Mutating a nanobody against a Holliday junction resolvase

The target, a Holliday junction resolvase or one domain of it: MANWRKRCKRLIKNQYNGPKLAGPFRVDVTFYLKAPQKVSKKPTERSKSDRVAEYKAFKNERLYVPKKPDLDNLEKSLYDSVSDAGNIWEDDNAVVEHTTRKFYSENPRIKIRIEEISDDS

The starting nanobody, numbered sequentially: QVQLQESGGGLVQPGGSLRLSCSASGSLSSYSVVGWYRQALGKQRELVANISSSGSTKYIDSVKGRFTISRDNAKNMVYLQMNSLKPEDTAVYFCNAYNKTIDLDSGFNGYWGQGTQVTVSS

Modelled complex:
Amino acid sequence: MANWRKRCKRLIKNQYNGPKLAGPFRVDVTFYLKAPQKVSKKPTERSKSDRVAEYKAFKNERLYVPKKPDLDNLEKSLYDSVSDAGNIWEDDNAVVEHTTRKFYSENPRIKIRIEEISDDS
Amino acid sequence: QVQLQESGGGLVQPGGSLRLSCSASGSLSSYSVVGWYRQALGKQRELVANISSSGSTKYIDSVKGRFTISRDNAKNMVYLQMNSLKPEDTAVYFCNAYNKTIDLDSGFNGYWGQGTQVTVSS
Repeated sequence: MANWRKRCKRLIKNQYNGPKLAGPFRVDVTFYLKAPQKVSKKPTERSKSDRVAEYKAFKNERLYVPKKPDLDNLEKSLYDSVSDAGNIWEDDNAVVEHTTRKFYSENPRIKIRIEEISDDS
Repeated sequence: QVQLQESGGGLVQPGGSLRLSCSASGSLSSYSVVGWYRQALGKQRELVANISSSGSTKYIDSVKGRFTISRDNAKNMVYLQMNSLKPEDTAVYFCNAYNKTIDLDSGFNGYWGQGTQVTVSS
């Protein structure tokens, strides 16, 4: 928890050099989390077809994490990190849409996409 | 990464005209918004005009009707035509490019040029 929050703040501060934006925003986040060995172990020839399918999903980074940490806690920590960095938005109250998911991965990371929604009025 | 370079600034009398140009080392069509900002002595940098990849433009009120932003994707250029210049338009003008979709795992998400001075004085 604390380690990835520190990564979020560092990522945000280092990766954005544009103007500070007023929003509104759509946010799309994917948390890629380390898999336990029962997920990450390569199947054998004796493995059932469900286990083989699960491993394939894991290798493709499409196997969901149905365990701790809670997705809403991860999101709150991320939004707090963006606000604390201060280079993209002033306050997360400008976020009007969000989508978040968590998958097991061999390469733990956070993929963050922030879109300023066009005002065509 | 991209490098932006402004040109076309200079000294002009009130009522005169200048055309600013901004060239990019990479494709400007890769950015959803390209625009011009200005910073007068002792003031904060402010938006002047921007243009989206679809061609939609926005201007601050003080320049509407006098300034025109345009882009030429074939030449990888964006322009600011400045007519009826006033002493209040005196500033360093900066080109900027950024994407409205910020992908924080892929590198730098915004670029500025070094600026070109515009001075409107009799």

The site comprised the target's helical Asn14 and Gln15, the following loop through Leu21, Ile88, the strand from Lys111 to Glu116, and the tail beyond. Binder CDR3 residues Lys100, Ile102 and Leu104 paired with that strand through backbone hydrogen bonds, and binder Asp103 formed a salt bridge with target Arg113. All structures and binding changes here were computed, and none was confirmed by measurement.

Think of Gly110Lys as a predicted downgrade from the starting design, the first incumbent. This CDR3 glycine had grazed target Asn17 and Gly18, and the variant had no reliable pose. A long side chain may not have fitted beside that loop.

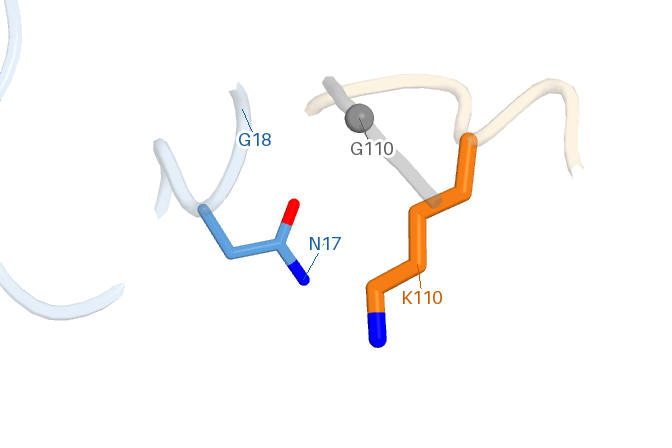
Gly110Lys beside target Asn17 and Gly18, with the old side chain gray, the new one orange and target residues blue. In every panel, a dashed line is a polar contact in that particular model; some don't hold up in repeat predictions, and the text doesn't count them.

The Asn109Ser substitution reduced predicted affinity. This CDR3 asparagine had hydrogen-bonded to target Gln15 and packed against Tyr16. Serine kept only the packing, and perhaps was too small to make up for the lost bonds.

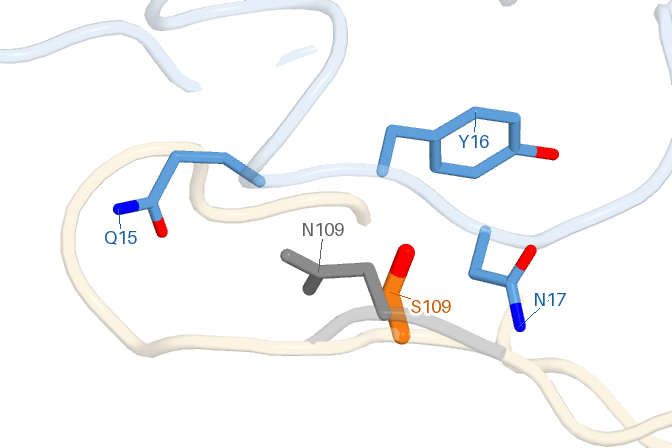
Asn109Ser with target Gln15, Tyr16 and Asn17.

In simulations, Lys58Ala+Asn109Ser bound far less favorably than the incumbent. No trustworthy pose emerged. Binder Lys58, in CDR2, had made no steady target contact, so the contacts did not explain why this pair fared worse than Asn109Ser alone.

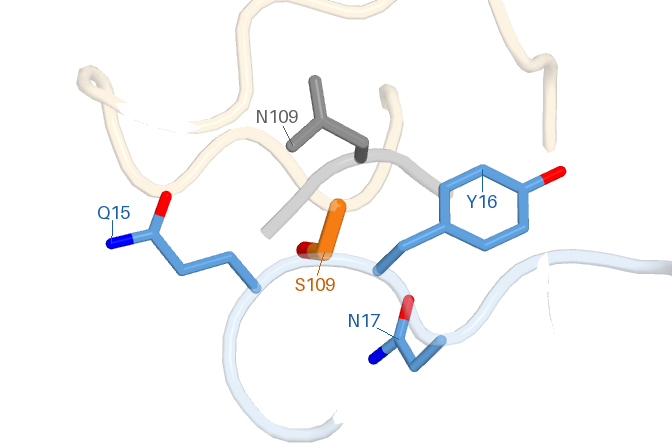
Asn109Ser beside target Gln15, Tyr16 and Asn17.

Gly107Tyr+Gly110Tyr was a large predicted downgrade. The backbone of binder Gly107 had hydrogen-bonded to target Gln15, but the variant could not be placed with confidence. Two rings replacing glycines may have crowded the target loop or reshaped CDR3.

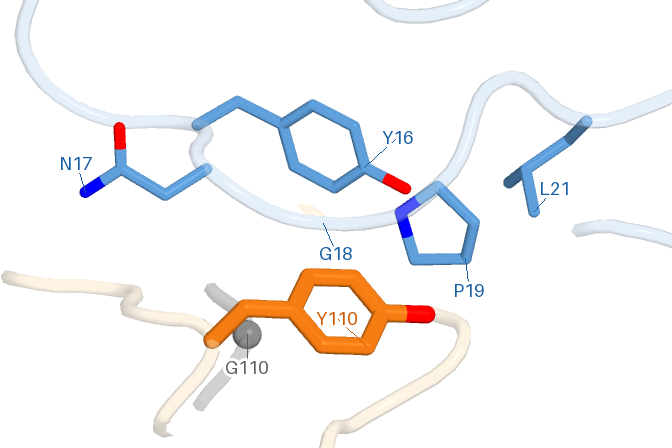
Gly110Tyr with target Tyr16, Asn17, Gly18, Pro19 and Leu21.

Gly107His+Phe108Gln+Gly110His lowered predicted affinity. Binder Phe108 had only brushed target Asn14 and Gln15. Rings again replaced both glycines, suggesting similar crowding, but the pose was uncertain and no mutation could be singled out.

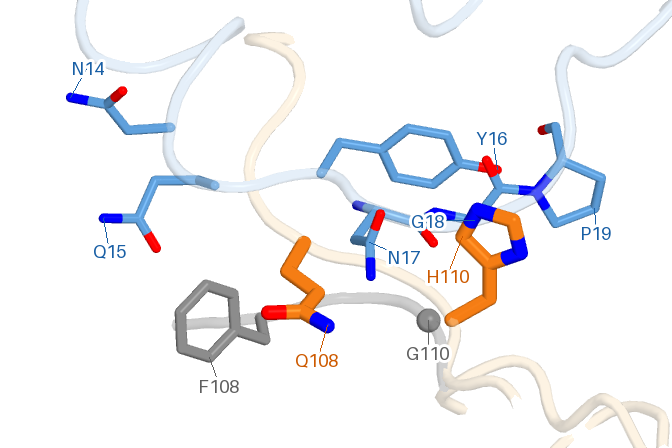
Gly110His and Phe108Gln, laid onto the earlier design's pose, near target Asn14 through Pro19.

The Ile102Arg+Leu104Trp+Asn109Thr variant bound far less favorably in the model. Binder Ile102 had packed against target Tyr16 and Ile114, and binder Leu104 against target Ile12, Gln15, Ile88 and Ile112. No dependable pose remained. A charge and a bulky indole plausibly suited this largely hydrophobic patch poorly.

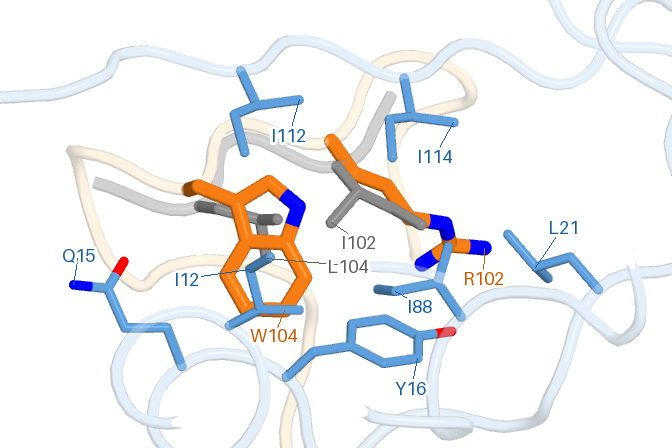
Leu104Trp and Ile102Arg among target Ile12, Tyr16, Ile88, Ile112 and Ile114.

Think of Ile102Thr+Gly107Ser as a major downgrade to predicted binding. The pose was unresolved. Threonine is smaller and more polar than isoleucine and probably covered target Tyr16 and Ile114 less well, though the serine may also have contributed.

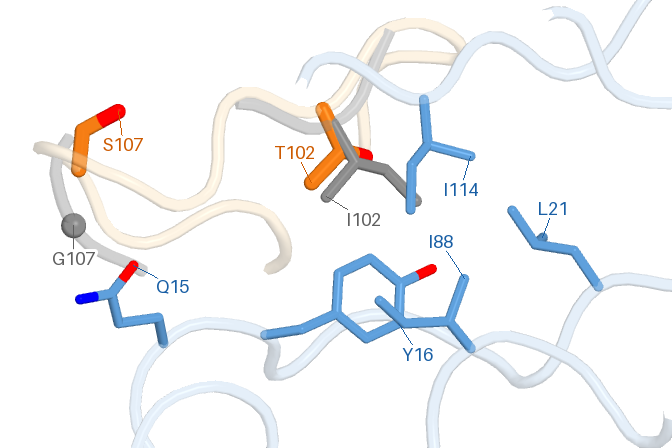
Ile102Thr and Gly107Ser with target Gln15, Tyr16 and Ile114.

The Tyr98Lys substitution sharply reduced predicted affinity. The tyrosine, early in CDR3, had rested on target Pro19 and Leu21, and the lysine variant found no convincing pose. A thin, flexible chain may have been a poor replacement for a flat group.

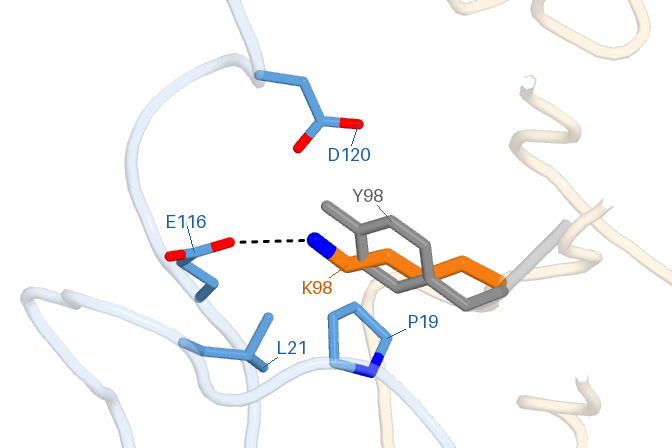
Tyr98Lys with target Pro19, Leu21, Glu116 and Asp120.

In simulations, Ile102Val bound far less favorably than the incumbent. Removing just one methylene left the complex without a reliable pose. Since valine is also hydrophobic, the position appeared to need enough reach to fill the space by target Tyr16 and Ile114.

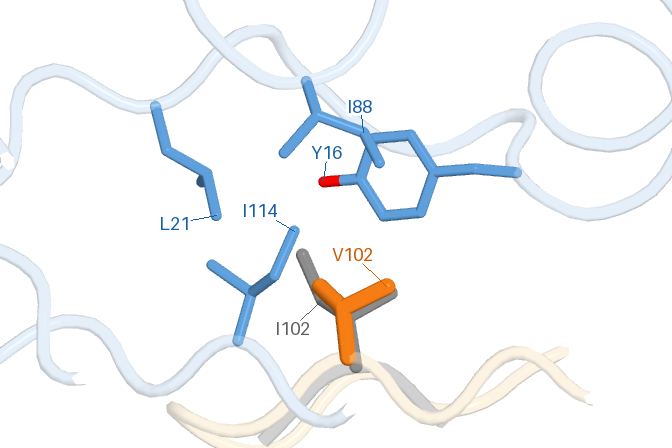
Ile102Val with target Tyr16, Leu21, Ile88 and Ile114.

Tyr98Asn+Ile102Val+Asn109Thr was a steep predicted downgrade. Side chains that had met target Pro19, Ile114 and Gln15 changed together, and the placement became uncertain. Valine alone had been very costly, so little could be inferred about the other two.

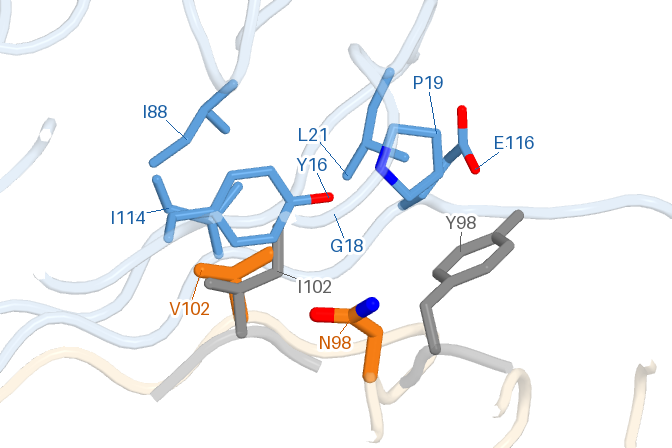
Ile102Val and Tyr98Asn near target Tyr16, Pro19, Leu21 and Ile114.

The Gly110Ala substitution enhanced predicted affinity and became the incumbent. Alanine lightly touched target Pro19 as well as Asn17 and Gly18, while binder Gly107 lost its hydrogen bond to target Gln15. A methyl group may have fitted where larger groups had not, or steadied CDR3.

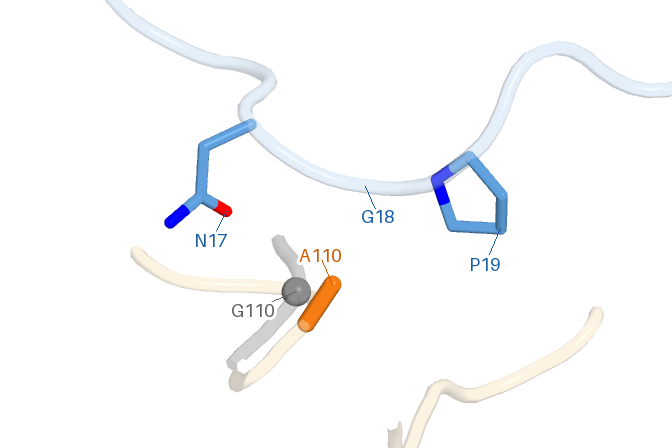
Gly110Ala beside target Asn17, Gly18 and Pro19.

In the modelled complex, Ser52Phe bound about as favorably as the incumbent. This CDR2 serine had hydrogen-bonded to target Asp120, whereas phenylalanine made no lasting contact. New packing of binder Lys100 against target Glu116 may have offset the loss. The mutation was not kept.

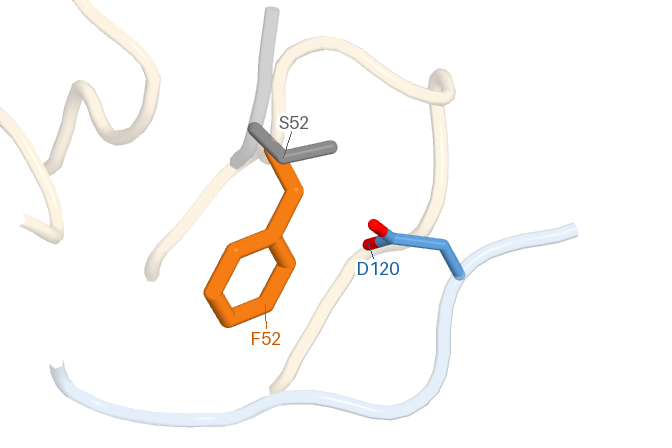
Ser52Phe with target Asp120.

Think of Ser52Trp+Tyr98Arg as a predicted upgrade. Tryptophan traded the Asp120 bond for packing on target Ser118. Arginine gave up target Leu21, kept Pro19 and formed a salt bridge with Glu116. Its flat guanidinium may have combined packing and charge as lysine could not, although neither mutation was tested alone. Elsewhere, binder Phe108 packed on target Tyr16 in place of binder Asn109, and binder Lys100 lost a hydrogen bond to target Ser118. This variant became the incumbent.

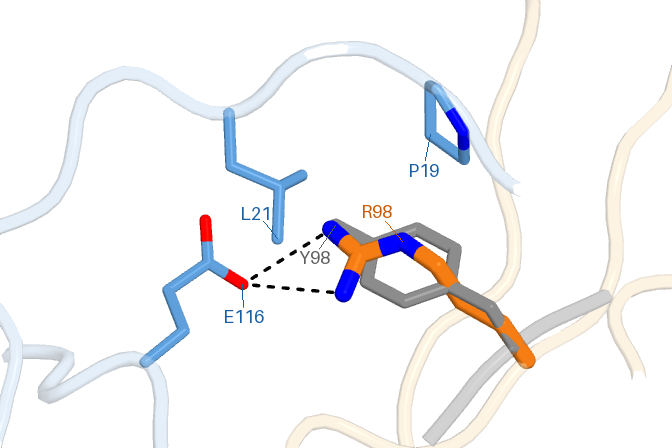
Tyr98Arg with target Pro19, Leu21 and Glu116.

Arg98His+Leu104Met greatly reduced predicted affinity. Histidine stayed on target Pro19 but lost the Glu116 salt bridge. Methionine held target Ile12 and Ile112 but left Gln15 and Ile88, and binder Ser54 lost a hydrogen bond to target Asp120. Any of these losses could have mattered, and some new packing nearby apparently did not compensate.

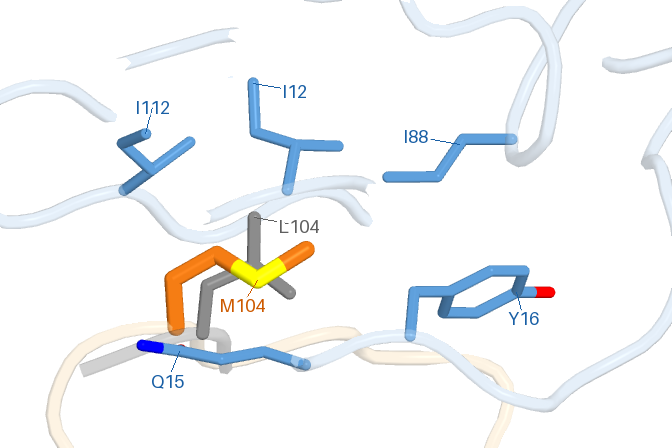
Leu104Met among target Ile12, Gln15, Tyr16, Ile88 and Ile112.

In simulations, Ser53Asn bound about as well as the incumbent and was not adopted. This CDR2 serine had only skimmed target Asp120 and asparagine made no steady contact, so little seemed at stake.

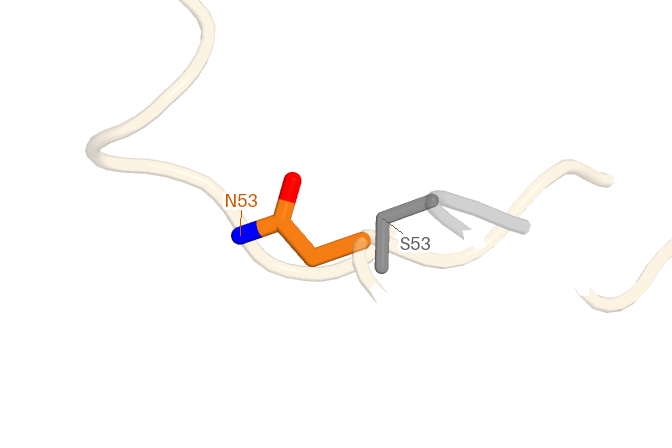
Ser53Asn, with no target residue close enough to be drawn.

Ile102Phe+Gly107Asn+Phe108Glu was an upgrade to predicted binding and became the incumbent. Phenylalanine at 102 kept isoleucine's contacts and also reached target Leu21, consistent with a hydrophobic space that rewarded filling. Binder Asn107 and Glu108 only grazed the target. The ring at 108 no longer covered target Tyr16, but binder Leu104 and Asn109 now packed there, and binder Thr101 reached target Glu115. The gain could not be assigned to one mutation.

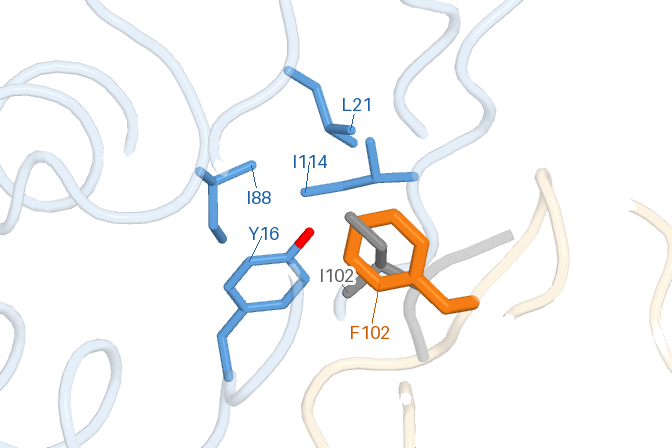
Ile102Phe with target Tyr16, Leu21, Ile88 and Ile114.

Trp52Tyr+Phe102Ile+Asn109Asp lowered predicted affinity. Either ring at 52 only brushed target Ser118. Isoleucine gave up target Leu21, aspartate lost the hydrogen bonds to target Gln15 and Asn17, and binder Thr101 came away from target Arg113 and Glu115. Aspartate's side chain cannot donate a hydrogen bond to a backbone carbonyl, but its effect could not be separated from the lost packing.

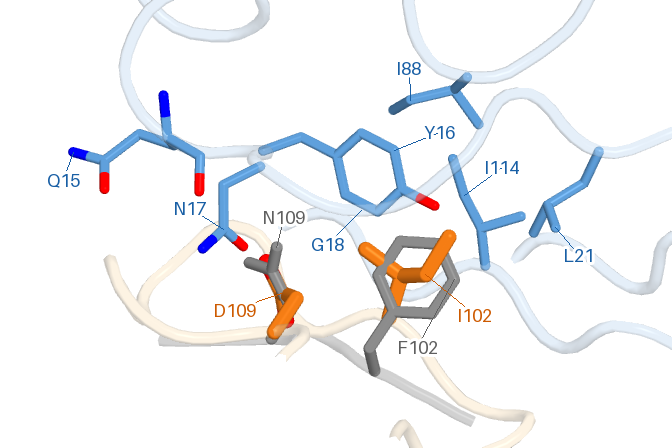
Phe102Ile and Asn109Asp near target Gln15, Tyr16, Asn17, Leu21 and Ile114.

In the model, Asn109Ile bound about as favorably as the incumbent, which stayed in place. Isoleucine lost the hydrogen bonds to target Gln15 and Asn17 but still packed on Tyr16, and the backbone of binder Leu104 gained a bond to target Gln15. Asparagine's bonds thus seemed replaceable here, perhaps because isoleucine offered more packing surface than serine had.

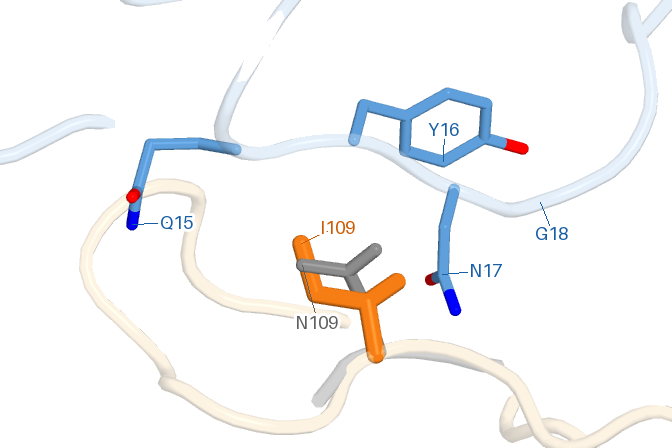
Asn109Ile with target Gln15, Tyr16, Asn17 and Gly18.

The best design overall carried Ser52Trp+Tyr98Arg+Ile102Phe+Gly107Asn+Phe108Glu+Gly110Ala. It had a confidently modelled interface and was predicted to bind far better than the start.

Its sequence: QVQLQESGGGLVQPGGSLRLSCSASGSLSSYSVVGWYRQALGKQRELVANIWSSGSTKYIDSVKGRFTISRDNAKNMVYLQMNSLKPEDTAVYFCNARNKTFDLDSNENAYWGQGTQVTVSS

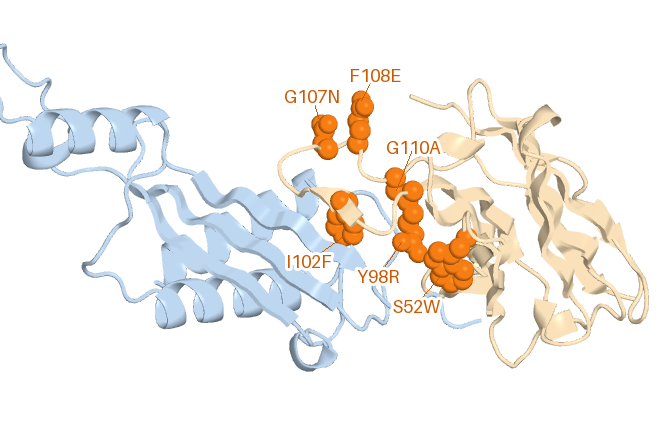
The final complex, target pale blue and binder pale orange, with side chains that differ from the start as orange spheres.

For this target, the predictions favored a CDR3 paired backbone to backbone with target Ile112, Ile114 and Glu116. Along it, they favored a large hydrophobic residue at binder position 102, phenylalanine or at least isoleucine, and retained Asp103 facing target Arg113 and Leu104 against target Ile88 and Ile112. Binder position 98 did best as arginine, spanning target Pro19 and Glu116. Against the target loop, the models favored alanine at 110 and accepted asparagine or isoleucine at 109, with the binder's framework Tyr37 and Trp112 resting on target Pro19. Binder positions 52 and 53 looked tolerant. The predictions argued against small or polar residues at 102, lysine at 98, serine at 109 and bulky residues at 110, and every variant that replaced binder Leu104, always alongside other mutations, fared far worse.